Mutants of an antibody Fv against ribosomal protein bS20

The starting design was an antibody Fv modelled against two helical stretches of small ribosomal subunit protein bS20 and their adjoining loops. All structures and binding effects described here were computed, and none was measured.

Target: MANHKSALKRIRSNETKRLRNRYQHKTTRNAIKKLRDADKKEAEGMLPSVISMVDKLAKKNIIHDNKAANLKSQLTKHVAAL

Starting design: VH: QVQLQESGPGLVKPSETLSLTCTVSGFSVSDYNLHWVRQAPGKGLEWLGVIKSDGRTYYNTPFTSRLTISVDTSKNQFSLKLSSVTAADTAVYYCARSKGTYFTHWGQGTLVTVSS VL: EIVLTQSPDFQSVTPKEKVTITCRASQSVSRYLHWYQQKPDQSPKLLIKHISDLVSGIPSRFSGSGSGTDFTLTINSLEAEDAATYYCQQHDLHRWTFGQGTKLEIK

A model of the two together, with the target as the first chain:
């Protein structure tokens, strides 16, 4: 009886985490899209925040560490070349 | 309203310097990356170079020794000087403004003919 | 240095047909690949930015796709006013590079 209720609570908690992670991933992708469409000054101002968002995705295992490192390198090079 | 307009001589003699000015309105030349692009008659678009909002210039490789792009903030203008011209430099010259990695605004273009 | 090669150089087309223009890059291009239309005696006009993002005011019959080195501009139902030269353009390392152009004419 107690194990059944605990299992149901764990299922609901895991679903909430999945929804939050999906939202955070989408929010980060949208920020990256805005960064890539911005002029140099705006992009320079956005870059630290977007880097932090990418790092948080990796820390939560939403994306792999290698993907996060590659993406940060791409975005840094992009802004430098504006 | 954003506008760019090329001006300068339509005829330049071989070995001389081609000099063009782009007069802009609706924005400051110091706030944007500003480009020169040319198109020889019947040919494609050729990017020549950029002057960036921080004053740095980058030129397409074939033009690095002959091309100078500069800005005059007091007149809200930027300019092109291409030295030692030949008939191969005959083209319509455009000034253009970019946003990020693409061009959004162009002048109408001016034909420069290099001939004796 | 990235070279953009378009195909075909020229195509004679009939109204209402689907037209496909390709742009091939000598090295991988992320998303900084854009398409322009240029009509005779006019300056170029941006159609599509970032591979597939249709610019406001451009007819929905225009679309873009691709990744890596291979990119495509599609006109789903050609109209007579689409007779023009089309260019792909990329940006990398402080350089802006155009393809050689594709000219479309109406039969």
């Amino acid at each position: 009886m107690a194990n059944h209720k605990s299992a149901l609570k764990r299922i609901r908690s895991n679903e909430t985490k999945r929804l939050r992670n999906r939202y955070q991933h989408k929010t980060t992708r949208n920020a990256i899209k805005k960064l890539r469409d911005a002029d140099k000054k705006e992009a320079e101002g956005m870059l630290p925040s977007v880097i932090s968002m990418v790092d948080k995705l990796a820390k939560k295992n939403i994306i792999h560490d290698n993907k996060a490192a590659n993406l940060k390198s791409q975005l840094t090079k992009h802004v430098a070349a504006l | 309203q954003v506008q760019l307009q090329e001006s300068g001589p339509g005829l330049v003699k071989p070995s001389e310097t081609l000099s063009l000015t782009c007069t802009v309105s609706g924005f400051s030349v110091s706030d944007y990356n500003l480009h020169w692009v040319r198109q020889a008659p019947g040919k494609g678009l050729e990017w020549l170079g950029v002057i960036k909002s921080d004053g740095r210039t980058y030129y397409n490789t074939p033009f690095t020794s002959r091309l100078t792009i500069s800005v005059d903030t007091s007149k809200n203008q930027f300019s092109l000087k291409l030295s030692s011209v030949t008939a191969a430099d005959t083209a319509v010259y455009y000034c253009a403004r970019s946003k990020g990695t693409y061009f959004t605004h162009w002048g109408q273009g001016t034909l420069v003919t290099v001939s004796s | 240095e990235i070279v953009l090669t378009q195909s075909p150089d020229f195509q004679s087309v009939t109204p209402k047909e689907k037209v496909t223009i390709t742009c091939r890059a000598s090295q991988s291009v992320s998303r900084y690949l854009h398409w322009y239309q240029q009509k005779p005696d006019q300056s170029p006009k941006l159609l599509i930015k970032h591979i597939s993002d249709l610019v406001s005011g451009i007819p929905s019959r225009f679309s873009g796709s691709g990744s890596g080195t291979d990119f495509t501009l599609t006109i789903n139902s050609l109209e007579a006013e689409d007779a023009a030269t089309y260019y792909c353009q990329q940006h990398d390392l402080h350089r802006w590079t155009f393809g050689q152009g594709t000219k479309l004419e109406i039969k």

Numbering runs sequentially along each chain rather than following an antibody scheme, and VH and VL mark the binder's residues.

Target Asp37 sat among four binder side chains, with salt bridges from VH Lys99 and VL Lys49, a hydrogen bond from VH Tyr102, and VL His50 resting against it. The backbone of VH Gly100 hydrogen-bonded to target Asp39. VL Tyr32 engaged target Arg36 and His78, while VL Arg31 lay against that arginine despite their like charges. At the target's C-terminus, VH Lys52, VL His91 and VL His94 hydrogen-bonded to the backbone of Ala81, and the lysine also reached target Leu82. Each mutant was built on and compared with the reference, meaning the best design up to that point.

Mutant 1. Model output for VL His94 to Asp: impaired binding to the target. This CDR-L3 histidine had lain against target Ala81 and hydrogen-bonded to its backbone. Aspartate kept no stable contact, and the bond from VL His91 to the same alanine disappeared too. Elsewhere, VH Arg56 came near the like-charged target Lys40.

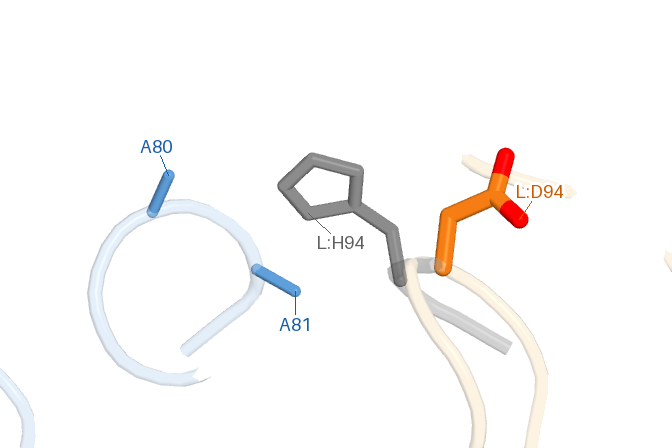
VL His94 to Asp, with the old side chain in gray, the new one in orange, and target Ala80 and Ala81 in blue. Throughout, dashed lines are the polar contacts of just the one model drawn; some don't hold up in repeat predictions, and the text doesn't count them.

Mutant 2. The binder with VH Ser98 to Asp and VH Gly100 to Ile was predicted to underperform the reference by a wide margin. Both CDR-H3 positions had bordered target Asp39. The mutant could not be placed reliably on the target. Charge repulsion from the new aspartate or crowding by the branched isoleucine could have been responsible, but the two were not separated.

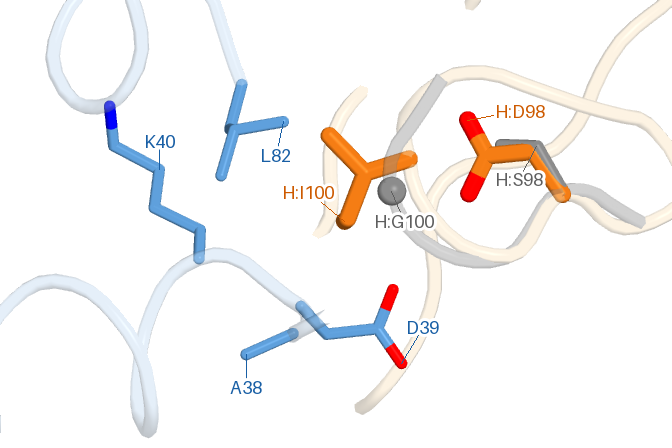
VH Ser98 to Asp and Gly100 to Ile, overlaid on the earlier pose near target Ala38, Asp39, Lys40 and Leu82.

Mutant 3. With VH Tyr102 to Leu and VL Lys49 to Val, predicted engagement with the target faded sharply. The CDR-H3 tyrosine and the framework lysine had given target Asp37 a hydrogen bond and a salt bridge, which aliphatic side chains cannot supply. No dependable binding arrangement emerged, plausibly because the carboxylate had lost two polar partners at once.

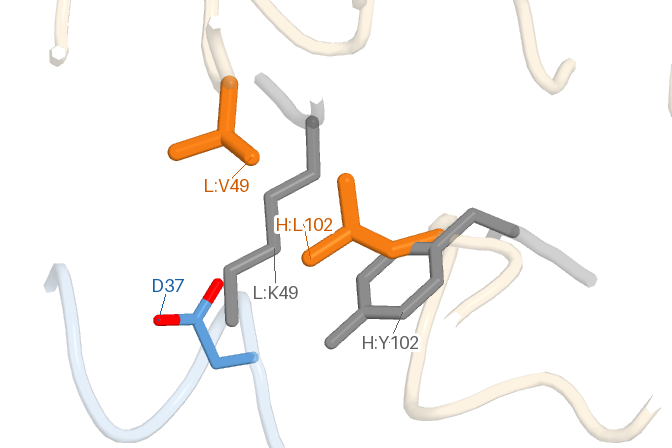
VH Tyr102 to Leu and VL Lys49 to Val around target Asp37.

Mutant 4. What VH Gly100 to Ser did to modelled binding was improve it. Serine kept the backbone hydrogen bond to target Asp39, added one to the backbone of target Arg36, and settled against target Asp37. These gains from a small polar side chain apparently outweighed the loss of VL His91's contacts with target Ala81. The mutant became the reference.

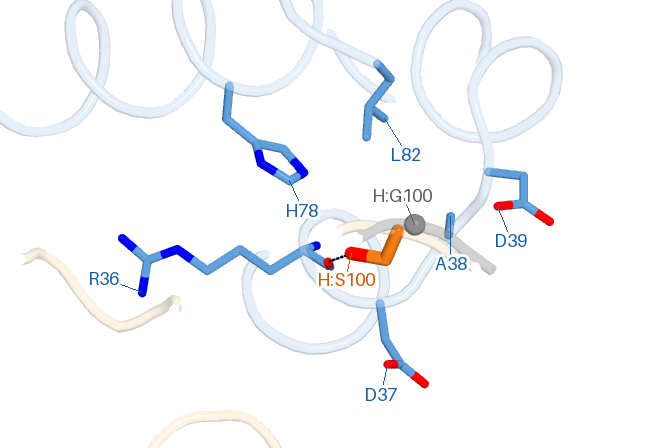
VH Gly100 to Ser among target Arg36, Asp37, Ala38 and Asp39.

Mutant 5. With VL Leu93 to Ser applied, computed binding was enhanced. Both side chains only grazed target Ala81, but nearby VL His91 regained its packing against that residue. The benefit may therefore have been indirect, through the way CDR-L3 sat. This serine was carried forward alongside VH Ser100.

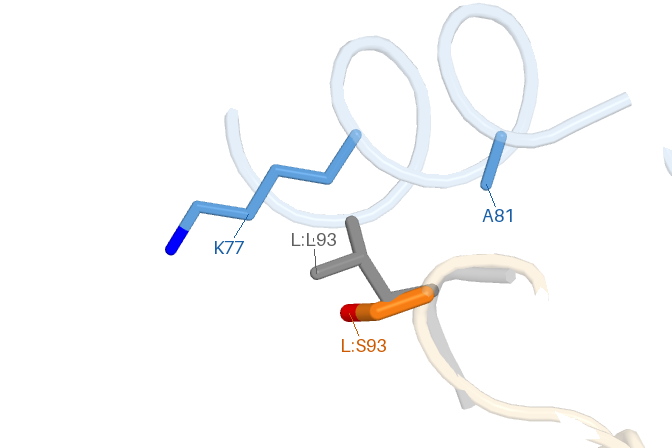
VL Leu93 to Ser near target Lys77 and Ala81.

Mutant 6. Model output for VH Tyr32 to Arg: essentially unaltered binding. The CDR-H1 tyrosine had only brushed target Asp39. Arginine did the same and formed no salt bridge despite its complementary charge, so the reference stood.

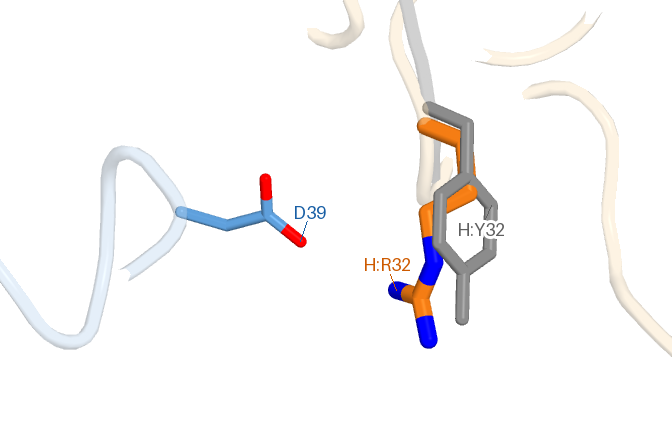
VH Tyr32 to Arg near target Asp39.

Mutant 7. The binder with VH Arg56 to Lys roughly matched the reference in the prediction. Neither residue held a lasting contact with the target from this CDR-H2 position, and the positive charge was conserved. The mutation was not kept.

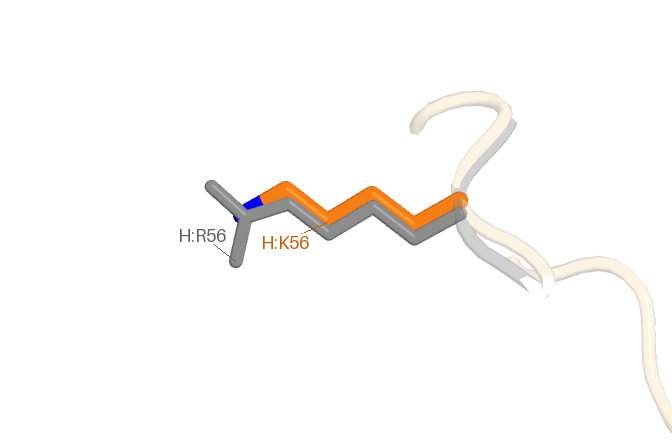
VH Arg56 to Lys, with no target residue close enough to draw.

Mutant 8. After VL Asp53 to Glu, modelled engagement remained about steady. The longer CDR-L2 side chain gave up a salt bridge to target Lys33, while VH Lys52 gained packing against target Leu82. Either the changes offset each other or the bridge had contributed little. Aspartate stayed.

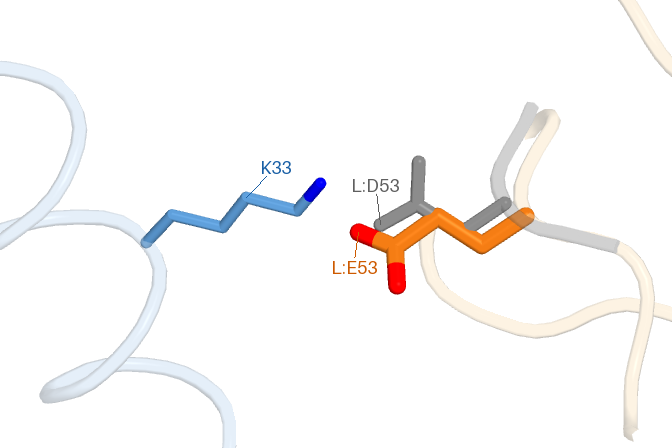
VL Asp53 to Glu beside target Lys33.

Mutant 9. The predicted effect of VL Tyr32 to Phe with VL Ser52 to Asp was to improve binding. In CDR-L1, phenylalanine still lay against target Arg36 and His78 but lacked tyrosine's hydrogen bonds to them. VL position 52 made no stable contact before or after, and VL Asp53 lost its bridge to target Lys33. These contacts did not explain the gain, and neither mutation could be credited alone. Both entered the reference.

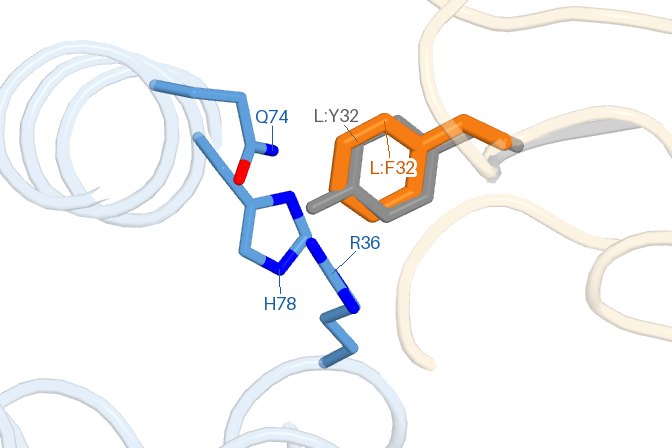
VL Tyr32 to Phe with target Arg36, Gln74 and His78.

Mutant 10. With VH Ser100 to Gly and VL Ser93 to Tyr applied, expected binding was reduced. Glycine surrendered the bond to the backbone of target Arg36 and the contact with target Asp37, and VL His50 stopped packing against that arginine. The tyrosine merely skimmed target Ala81. Mutant 4 pointed to the missing VH serine as a cause, although the tyrosine may have contributed.

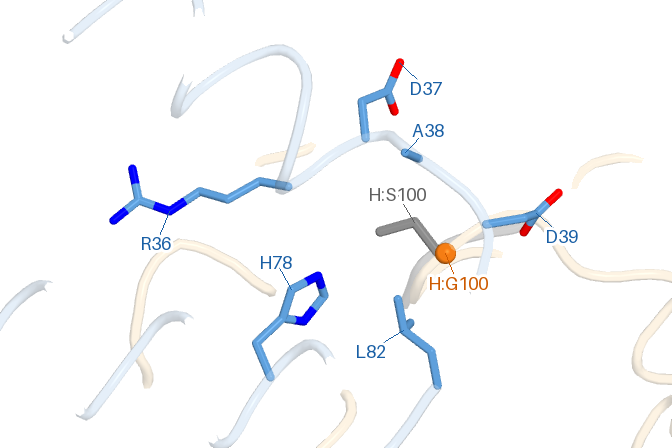
VH Ser100 to Gly among target Arg36, Asp37, Ala38 and Asp39.

Mutant 11. Model output for VL His94 to Val: weaker binding. Valine has no side-chain group to bond with the backbone of target Ala81, and it did not preserve the packing there either. As in mutant 1, the disturbance spread to VL His91, which no longer rested against the alanine.

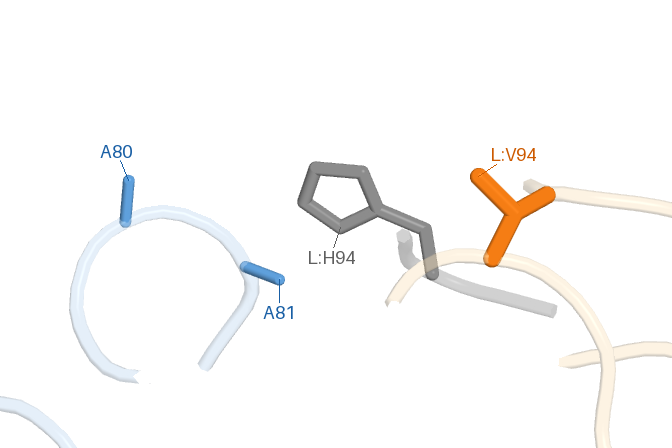
VL His94 to Val beside target Ala80 and Ala81.

Mutant 12. The binder with VL Asp53 to Gly and VL Asp92 to Ile was computed to be about level with the reference. The first mutation removed a marginal contact with target Lys33, and the second a salt bridge from CDR-L3 to target Lys77. Charge pairs exposed to water often yield little net benefit, which may have applied here. Neither mutation was retained.

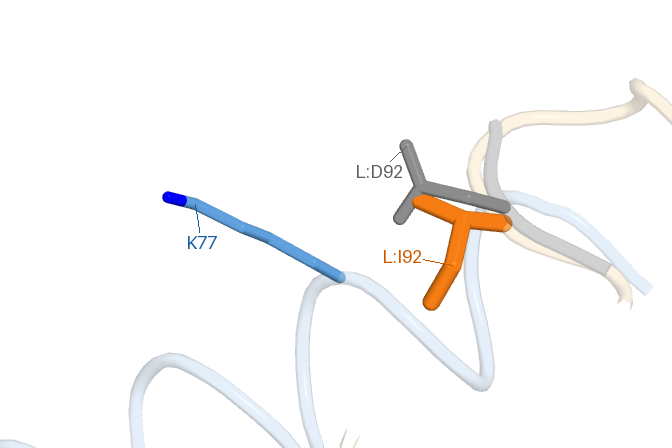
VL Asp92 to Ile beside target Lys77.

Mutant 13. With VH Ser100 to Phe, modelled engagement fell steeply. Serine had fitted closely against target Arg36, Asp37 and Asp39, whereas the phenylalanine mutant had no trustworthy placement. Alongside the results for glycine, serine and the pair containing isoleucine, this suggested a space too tight for a large side chain.

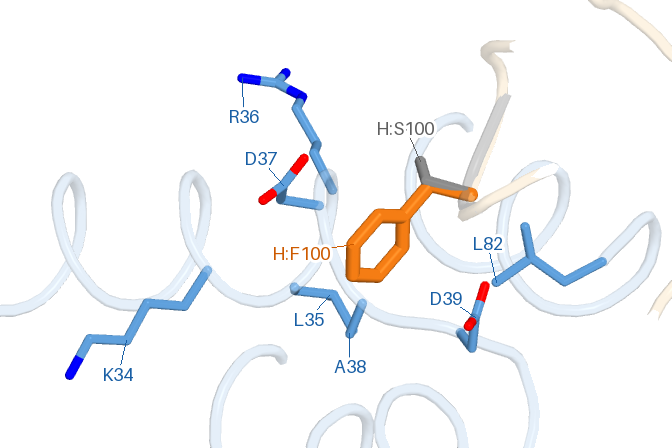
VH Ser100 to Phe, overlaid on the earlier pose near target Lys34 through Asp39 and Leu82.

Mutant 14. What VL Ser30 to His with VL His50 to Ile did to predicted binding was essentially nothing. The new CDR-L1 histidine turned a faint contact with target Gln74 into packing and a hydrogen bond, and isoleucine extended its predecessor's contact with target Arg36 to Asp37. However, VH Lys99 lost its salt bridge and packing with that aspartate, and VL Asp53 brought a like charge near it. Gains and losses seemed to cancel, and the pair was set aside.

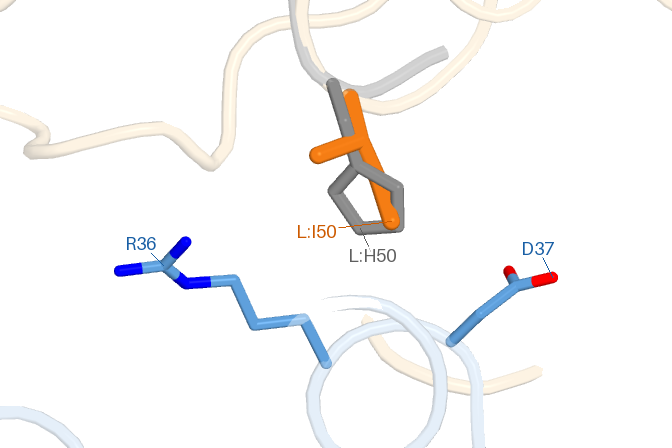
VL His50 to Ile beside target Arg36 and Asp37.

Mutant 15. With VH Tyr32 to Met and VH Tyr102 to Gln applied, computed binding was reduced. Methionine remained at the fringe of target Asp39. Glutamine kept a hydrogen bond to target Asp37 but lost the ring's packing, while VH Lys99 traded its own packing there for a bond to the backbone. Since VH position 32 had tolerated arginine, losing the ring at VH position 102 was the likelier cause, though it was not tested alone.

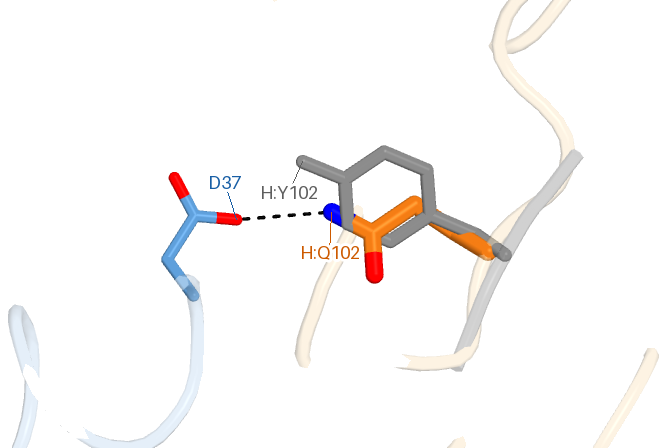
VH Tyr102 to Gln beside target Asp37.

Mutant 16. Model output for VL His94 to Gly: little change in binding. Glycine lost the histidine's hydrogen bond and most of its contact with target Ala81, but VL His91 kept its packing and VH Lys52 closed onto target Leu82. The histidine thus looked dispensable, and aspartate and valine may have done their harm by unsettling the surrounding loop. The reference was unchanged.

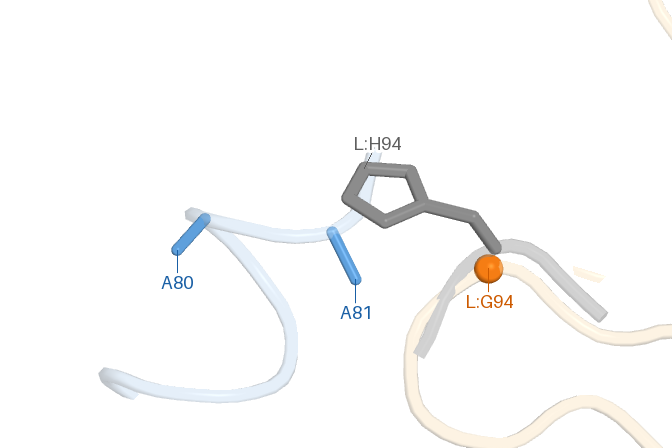
VL His94 to Gly beside target Ala80 and Ala81.

Mutant 17. The binder with VL Ser93 to Glu was predicted to perform much like the reference. Serine had scarcely reached target Lys77, whereas glutamate lay along it and formed a salt bridge. The cost of desolvating and ordering two flexible side chains may have absorbed the benefit, and the mutation was not adopted.

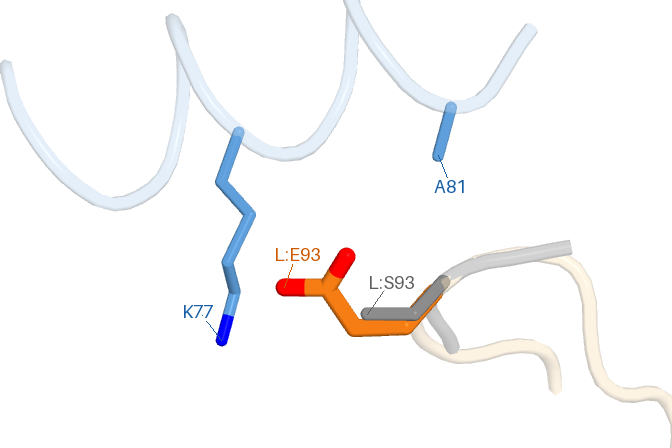
VL Ser93 to Glu near target Lys77 and Ala81.

The best design overall was mutant 9, which carried VH Gly100 to Ser, VL Tyr32 to Phe, VL Ser52 to Asp and VL Leu93 to Ser. Its interface was modelled with confidence, and it was predicted to bind far better than the starting design.

Final design: VH: QVQLQESGPGLVKPSETLSLTCTVSGFSVSDYNLHWVRQAPGKGLEWLGVIKSDGRTYYNTPFTSRLTISVDTSKNQFSLKLSSVTAADTAVYYCARSKSTYFTHWGQGTLVTVSS VL: EIVLTQSPDFQSVTPKEKVTITCRASQSVSRFLHWYQQKPDQSPKLLIKHIDDLVSGIPSRFSGSGSGTDFTLTINSLEAEDAATYYCQQHDSHRWTFGQGTKLEIK

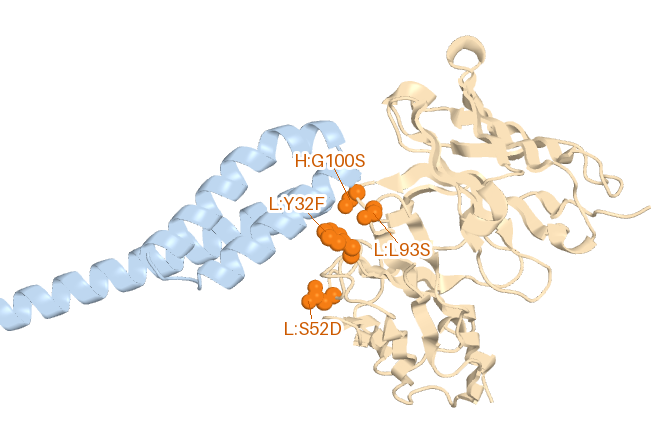
The whole final complex, with the target in pale blue, the binder in pale orange and the side chains that differ from the start as orange spheres.

The predictions favored a binder centered on target Arg36, Asp37 and Asp39. VH position 100 called for a small hydrogen-bonding side chain, with serine preferred to glycine. Target Asp37 was best served by polar partners combined with packing, supplied by VH Tyr102, VH Lys99 and VL Lys49. An aromatic ring at VL position 32 covered target Arg36 and His78, and needed no hydroxyl when accompanied by VL Asp52. At the target's C-terminus, where VH Lys52 bonded to the backbone and VL His91 provided packing, the favored choices were serine or glutamate at VL position 93 and histidine or glycine at VL position 94.

The same predictions argued against bulk at VH position 100, against stripping target Asp37 of its tyrosine and framework lysine together, and against aspartate or valine at VL position 94. Making or breaking salt bridges to target Lys33 and Lys77 appeared to matter little for expected binding, compared with a close fit around target Asp37.